User: The target is the osmotically inducible lipoprotein OsmE from Stutzerimonas nitrititolerans: MLKHAFIAIGLVTAVSGCASNSQNPLDRVTYRGEPLVKDVKHGMSQERVLALGGEPSSVTPRTARPGLCQEYVLYHDGHETPYYVTFDSSGHVDGKGFLTCAQMEENQR

The starting nanobody is: EVQLVESGGGLVQPGGSLRLSCAASGVTLRIVAMGWFRQAPGKGREFVATHSSSGGTDRTNYADSVKGRFTISRDNAGNSVYLQMNSLRAEDTAVYYCLFLGRTTGRPILYYMYWGQGTQVTVSS

Co-folded model of the target and the binder:
């Protein structure tokens, strides 16, 4: 039987973010060979990201903080998975992940 | 370089209306989006609205706090964006900043973001 550990679990579950968008954890395995996944790093310039992944499917202003979000669609076995790359106000990468820009923005509200 | 000039701010009573304008000059980029953020005293900049173009389709996006009261629009003939603000409340008091997101017309394809200097909106009895 669990004892006072429920209090600690309760604190963890309180921050688990039931209202946030989650990435499929298998996407990191499925897309591990994609240049946008394996080679995009924090601080990278827009030009370098363009060379790795080509033109994004869409680009939108960020709403939670100044900057922009580039959205890509990755393909594997006929399935499509969204992938974002965010840039800060100086034009350098500060985030990436397997969500649309809209979903990523919802998480940062 | 792109310069953004906001206008149309001022003092208005609660329930009143204002129309903000932002004119972009020096534009050598393809316009991807224009929009508005605001900053109340002692707070960070807060998203208000954007008007973006992607794949030939215009899209608007609004902060929940302004939906139904504010309308963003763009001048198709020029590089201007507008914010029609209706049913104004004291909480709308802020400096409103114009936002421009542009894309190079040639290679390499790169994106740049610019901000205006802001226009004051004050909602007070």
């Amino acid at each position: 039987m669990l004892k006072h550990a429920f209090i600690a679990i309760g604190l963890v579950t309180a921050v688990s973010g039931c209202a946030s968008n989650s990435q499929n954890p298998l996407d990191r395995v499925t897309y591990r060979g994609e240049p946008l996944v394996k080679d995009v790093k924090h601080g990278m310039s827009q030009e370098r990201v363009l060379a790795l992944g080509g033109e994004p499917s869409s680009v939108t202003p960020r709403t939670a903080r100044p900057g922009l979000c580039q959205e890509y669609v990755l393909y594997h076995d006929g399935h499509e998975t969204p992938y974002y790359v965010t840039f800060d106000s100086s034009g350098h990468v500060d985030g990436k992940g397997f969500l649309t820009c809209a979903q990523m923005e919802e998480n940062q509200r | 370089e792109v310069q953004l000039v906001e206008s149309g701010g001022g003092l208005v009573q609660p329930g009143g209306s204002l129309r903000l304008s932002c004119a972009a000059s020096g534009v050598t980029l393809r316009i991807v989006a224009m929009g508005w953020f605001r900053q109340a005293p002692g707070k960070g900049r807060e998203f208000v609205a954007t008007h973006s173009s992607s794949g030939g389709t215009d899209r608007t996006n609004y902060a929940d706090s302004v939906k139904g009261r504010f309308t963003i629009s763009r001048d198709n003939a020029g590089n201007s964006v507008y914010l029609q603000m209706n049913s104004l409340r004291a909480e709308d008091t802020a400096v409103y900043y114009c936002l421009f997101l542009g894309r190079t017309t040639g290679r390499p394809i790169l994106y740049y973001m610019y901000w205006g200097q802001g226009t004051q909106v004050t909602v007070s009895s």

Where do they meet?

Model: The site on OsmE spans a helix bearing Gln46 and Glu47, a loop with Glu55, a strand with Val59 and Pro61, and a loop with Thr63 and Gly67. The nanobody reaches it mainly through CDR3, its third binding loop. Numbering is sequential along each chain, not by an antibody scheme. Every structure and outcome here is a computed prediction, with no assay behind it.

User: What does tyrosine in place of Leu101, in the binder's CDR3, do?

Model: Predicted affinity rises sharply, making this the incumbent, the best design so far. Leucine lies against target Val59, Thr60 and Pro61; tyrosine keeps Pro61 and reaches Leu68. The nanobody shifts, bringing its framework Phe37 onto target Arg65 and Pro66, while its Ala33, Leu99 and Met113 ease off Pro61. A broad ring plausibly suits this nonpolar patch.

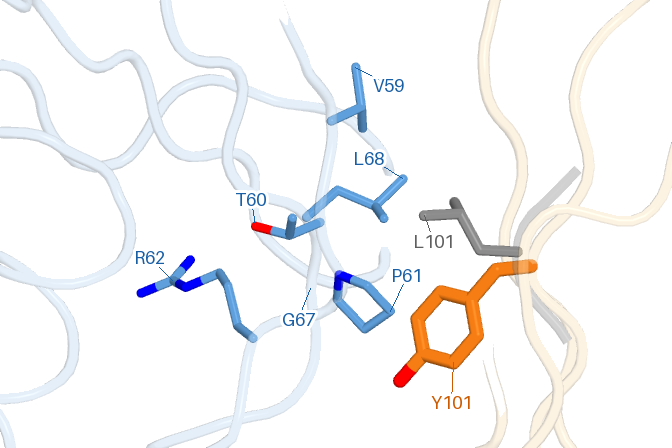
Tyrosine in place of Leu101 near target Val59, Pro61 and Leu68, with the old side chain gray, the new one orange and target residues blue. Each close-up shows one of several predicted models, with close polar atoms joined by dashes; some don't hold up in repeat predictions, and the text doesn't count them.

User: And threonine in place of Ser52 in CDR2, with phenylalanine in place of Met113 in CDR3?

Model: The pair comes out far behind in the prediction. Either residue at 52 only grazes target Pro61. Methionine rests on target Pro66, Gly67 and Ser89, whereas phenylalanine merely brushes the last two. The rigid ring may fit poorly, though neither change is tested alone.

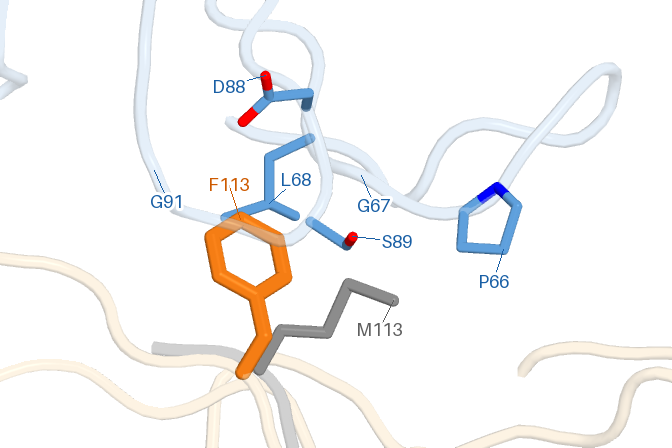
Phenylalanine in place of Met113, near target Pro66, Gly67 and Ser89.

User: What about glycine in place of Ala33 in CDR1, and isoleucine in place of Leu110 in CDR3?

Model: That design is much less likely to bind, by the model. Glycine loses alanine's faint touch on target Pro61, isoleucine meets target Gln46 and Glu47 as leucine does, and the nanobody shifts. These small contact differences don't explain the drop.

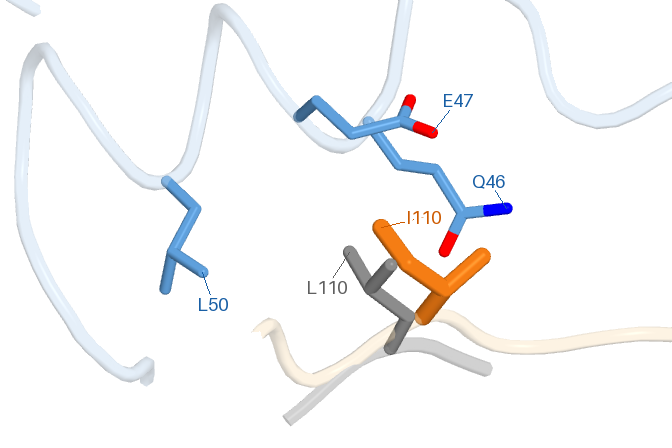
Isoleucine in place of Leu110, near target Gln46 and Glu47.

User: How about arginine in place of Leu110 and glutamate in place of Met113?

Model: Together they are predicted to be helpful, and both enter the incumbent. Arginine gives up target Gln46 but forms a salt bridge with Glu47. Glutamate leaves target Pro66 and Gly67 and hydrogen-bonds to Ser89. Binder Ala33, Thr50 and Ser52 settle onto target Pro61, while binder Arg107 loses its bridge to Glu55. Matching polar partners probably helps, but the credit can't be divided.

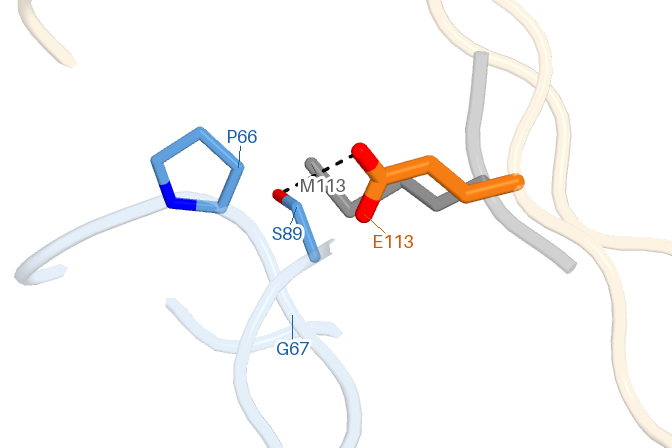
Glutamate in place of Met113, near target Pro66, Gly67 and Ser89.

User: What if asparagine goes in place of both Arg103 and Arg110 in CDR3?

Model: Predicted affinity falls steeply. The arginines' salt bridges to target Glu55 and Glu47 vanish. Asn103 finds no lasting partner, Asn110 hydrogen-bonds to Glu47's backbone, and the nanobody moves. Short, neutral side chains seem poor substitutes opposite these acids.

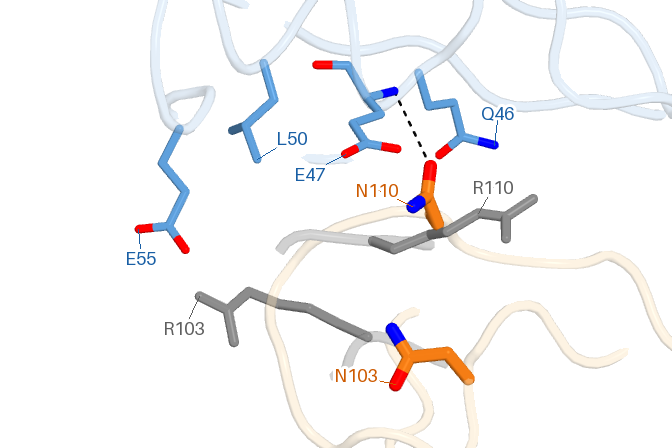
Asparagine in place of Arg103 and Arg110, near target Glu47 and Glu55.

User: And methionine in place of both Tyr101 and Tyr111 in CDR3?

Model: This is predicted to be very harmful, and no reliable binding arrangement emerges. In the incumbent, Tyr101 covers target Pro61, Gly67 and Leu68 and hydrogen-bonds to Gly67's backbone. Tyr111 covers target Leu50, Pro56, Val59 and Leu68, with a backbone hydrogen bond to Gln46. Flexible methionines presumably can't replace both flat rings.

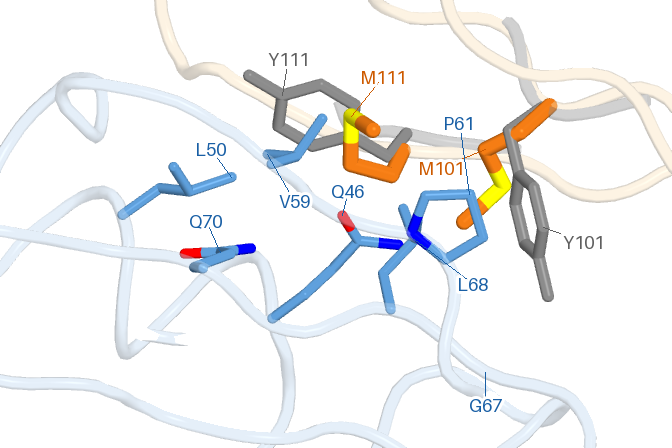
Methionine in place of Tyr101 and Tyr111, overlaid on the incumbent's pose near target Leu50, Val59, Pro61 and Leu68.

User: What does leucine in place of Ile109, in CDR3, do?

Model: It is predicted to be harmless, with no real gain, so isoleucine stays. Both isomers lean on target Leu50 and Glu55, suggesting that branching matters little here. Elsewhere, binder Ser52 slips off target Pro61.

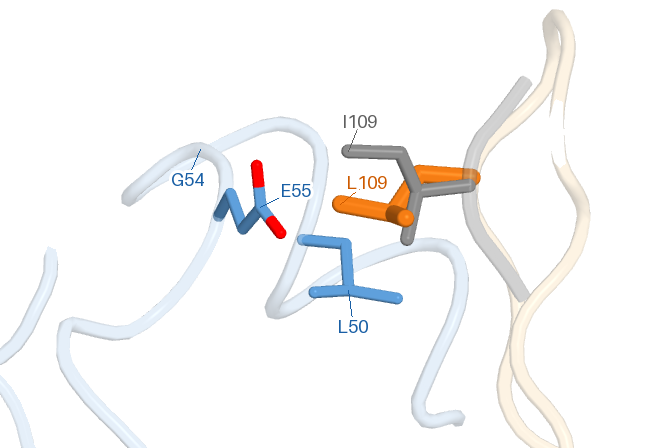
Leucine in place of Ile109, near target Leu50 and Glu55.

User: What about glutamate in place of Tyr101 and tryptophan in place of Tyr111?

Model: The design lands far behind in the prediction, with its placement uncertain. Glutamate would put a charge beside nonpolar target Pro61 and Leu68, and tryptophan may crowd Leu50 and Val59. Either could be responsible.

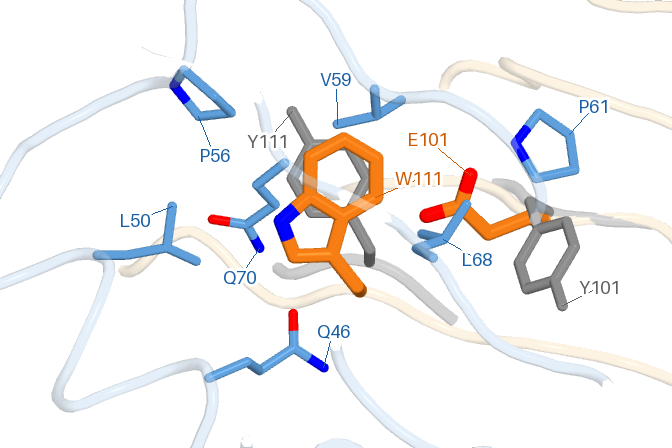
Glutamate in place of Tyr101 and tryptophan in place of Tyr111, overlaid on the incumbent's pose near target Leu50, Val59, Pro61 and Leu68.

User: And isoleucine in place of Leu99 with lysine in place of Arg103, both in CDR3?

Model: This design is more likely to bind, by the model, and becomes the incumbent. Isoleucine grazes target Pro66 where leucine has no stable contact, and lysine preserves the salt bridge to target Glu55. Binder Ser54 loses its hold on target Val59, and Tyr111 leaves Pro56. The contacts don't account for the gain.

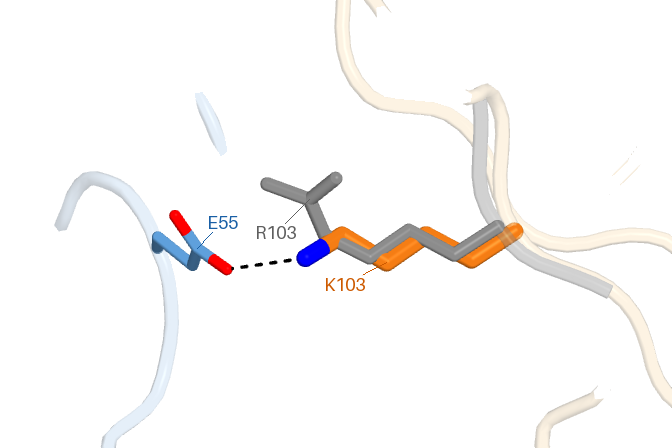
Lysine in place of Arg103, near target Glu55.

User: How does histidine in place of Tyr111 fare?

Model: Predicted affinity falls a long way, and the model can't place the nanobody with confidence. This lone change shows that position 111 matters. A smaller, more polar ring probably covers target Leu50, Val59 and Leu68 less well.

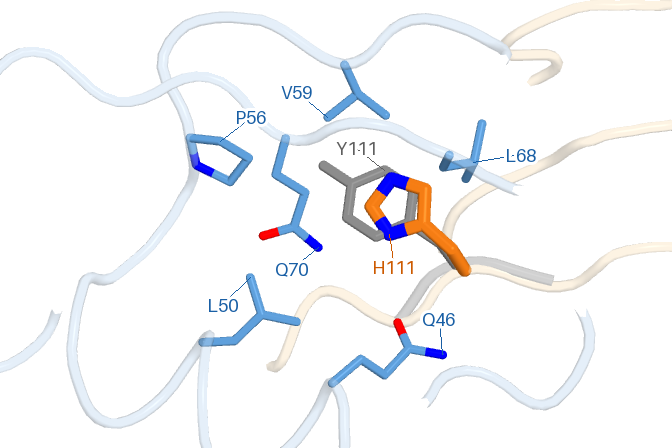
Histidine in place of Tyr111, overlaid on the incumbent's pose near target Leu50, Val59 and Leu68.

User: What about tyrosine in place of Arg110 and leucine in place of Tyr111?

Model: The pair is predicted to be strongly harmful, leaving no trustworthy complex. Position 110 loses the charge that pairs with target Glu47, and 111 loses its ring over Leu50, Val59 and Leu68. Both losses may contribute.

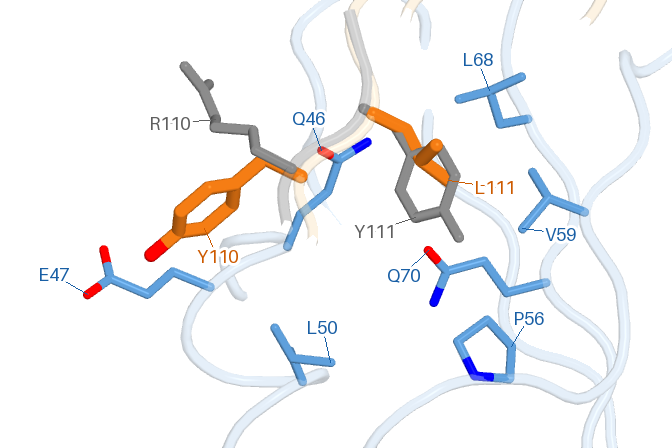
Tyrosine in place of Arg110 and leucine in place of Tyr111, near target Glu47, Leu50 and Val59.

User: And threonine in place of Tyr101?

Model: It comes out well behind in the prediction. Threonine keeps target Leu68 but loses Pro61 and the hydrogen bond to Gly67. Binder Phe37 also leaves target Arg65 and Pro66, and new contacts elsewhere don't compensate. Threonine has a hydroxyl but apparently lacks tyrosine's reach.

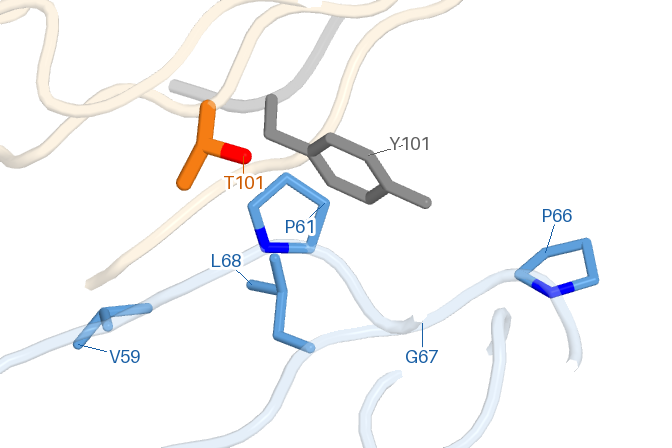
Threonine in place of Tyr101, near target Pro61, Gly67 and Leu68.

User: What of leucine in place of both Val32, in CDR1, and Tyr101?

Model: Binding is far less likely, by the model. Position 32 skims target Val59 either way. Leu101 touches target Val59, Thr60, Pro61 and Leu68, but the Gly67 hydrogen bond goes, as does binder Phe37's hold on target Arg65 and Pro66. Given the first trial, position 101 is the likelier cause.

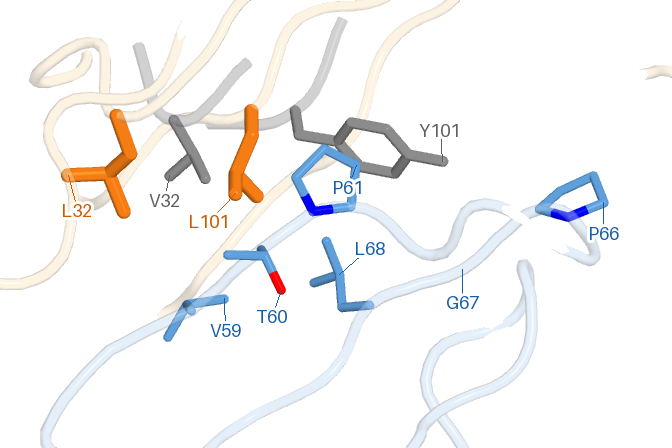
Leucine in place of Val32 and Tyr101, near target Val59, Pro61 and Leu68.

User: And asparagine in place of Arg110 with leucine in place of Glu113?

Model: Predicted affinity drops heavily, and the docking becomes uncertain. Asparagine can't form arginine's salt bridge with target Glu47, nor leucine glutamate's hydrogen bond with target Ser89. This trial can't separate the two.

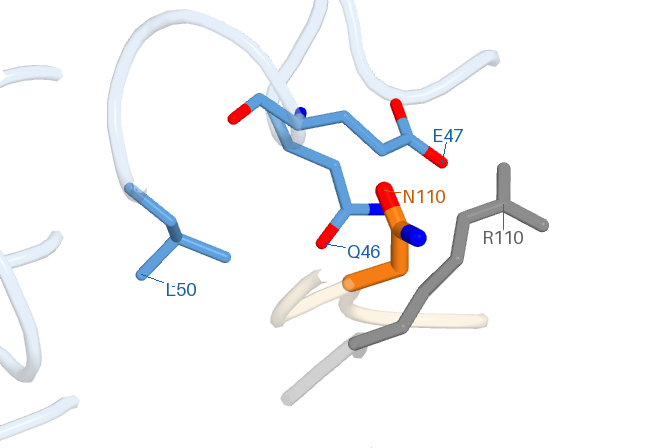
Asparagine in place of Arg110, overlaid on the incumbent's pose near target Gln46, Glu47 and Leu50.

User: What about arginine in place of Lys103 and aspartate in place of Glu113?

Model: The prediction puts this far behind, with no dependable arrangement, although both charges are kept. Arg103 pairs with target Glu55 in an earlier incumbent, so suspicion falls on aspartate, which may be too short to reach target Ser89.

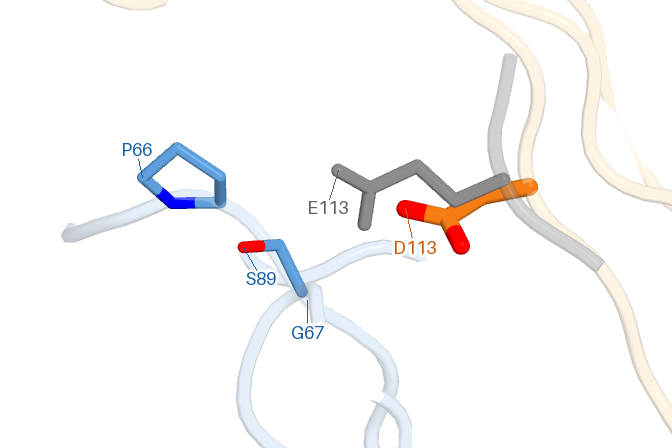
Aspartate in place of Glu113, near target Pro66, Gly67 and Ser89.

User: And leucine in place of Glu113 by itself?

Model: That is predicted to be very harmful, again leaving the placement unresolved. Losing the hydrogen bond to target Ser89 probably matters. Shape may too, since earlier designs dock with nonpolar but unbranched methionine here.

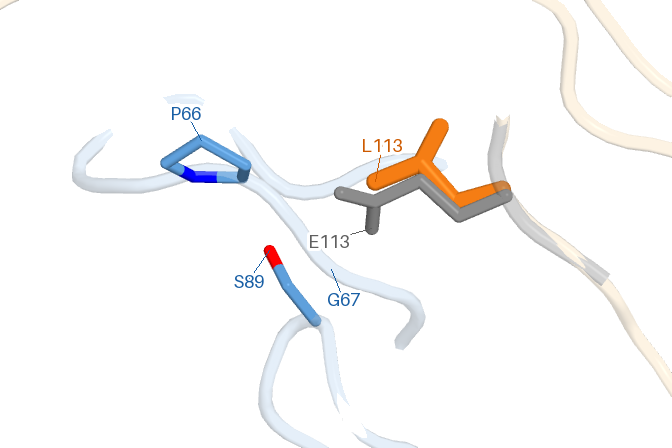
Leucine in place of Glu113, overlaid on the incumbent's pose near target Pro66, Gly67 and Ser89.

User: How about threonine in place of Ala33 and phenylalanine in place of Tyr111?

Model: The design is much less likely to bind, by the model, and has no convincing fit. Threonine may crowd target Pro61, which alanine rests against. Phenylalanine keeps a ring for target Leu50, Val59 and Leu68 but lacks the hydroxyl. Which matters is unclear.

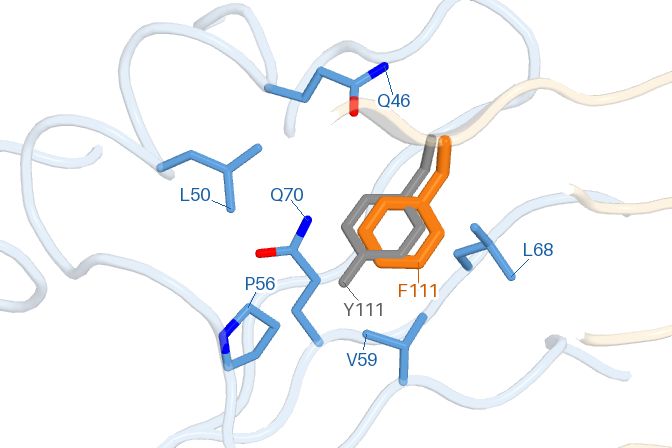
Phenylalanine in place of Tyr111, overlaid on the incumbent's pose near target Leu50, Val59 and Leu68.

User: And tyrosine in place of Arg110 with histidine in place of Tyr111?

Model: Predicted affinity falls sharply, with no reliable docking. His111 alone already does this, and Tyr110, which can't form the salt bridge to target Glu47, offers no rescue.

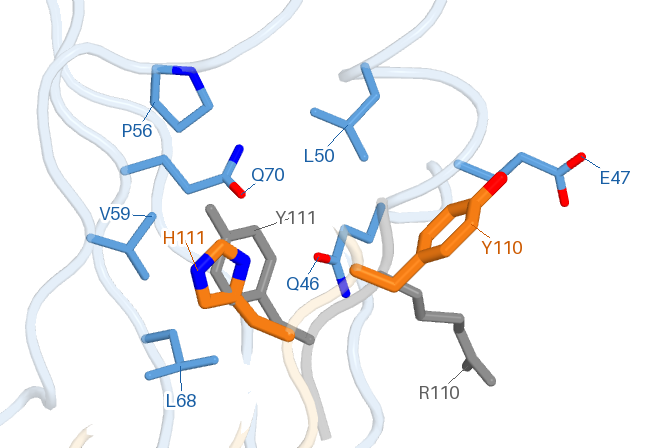
Tyrosine in place of Arg110 and histidine in place of Tyr111, near target Glu47, Leu50 and Val59.

User: Which design is best overall?

Model: The incumbent, which carries Ile99, Tyr101, Lys103, Arg110 and Glu113. It comes out far ahead of the start in the prediction, with a confidently modelled interface. Its sequence is: EVQLVESGGGLVQPGGSLRLSCAASGVTLRIVAMGWFRQAPGKGREFVATHSSSGGTDRTNYADSVKGRFTISRDNAGNSVYLQMNSLRAEDTAVYYCIFYGKTTGRPIRYYEYWGQGTQVTVSS

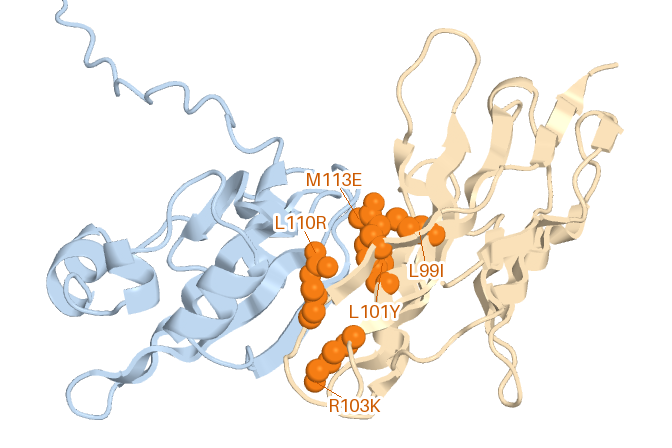
The final complex, with the target pale blue, the binder pale orange and side chains that differ from the start as orange spheres.

User: So what does OsmE want from a binder?

Model: The predictions favor two tyrosines on its nonpolar patch: one at binder position 101, covering target Pro61 and Leu68 and bonding to Gly67's backbone, and one at 111, over target Leu50, Val59 and Leu68. Around them, they favor positive side chains at 103 and 110 facing target Glu55 and Glu47, glutamate at 113 for target Ser89, and isoleucine or leucine at 109 against target Leu50. Binder Ala33, Thr50 and Ser52 add contact with target Pro61, and framework Phe37 and Trp115 with Pro66.

They disfavor replacing either tyrosine or putting leucine at 113. On weaker evidence from paired changes, they also disfavor removing the positive charges, shortening Glu113 or resizing Ala33.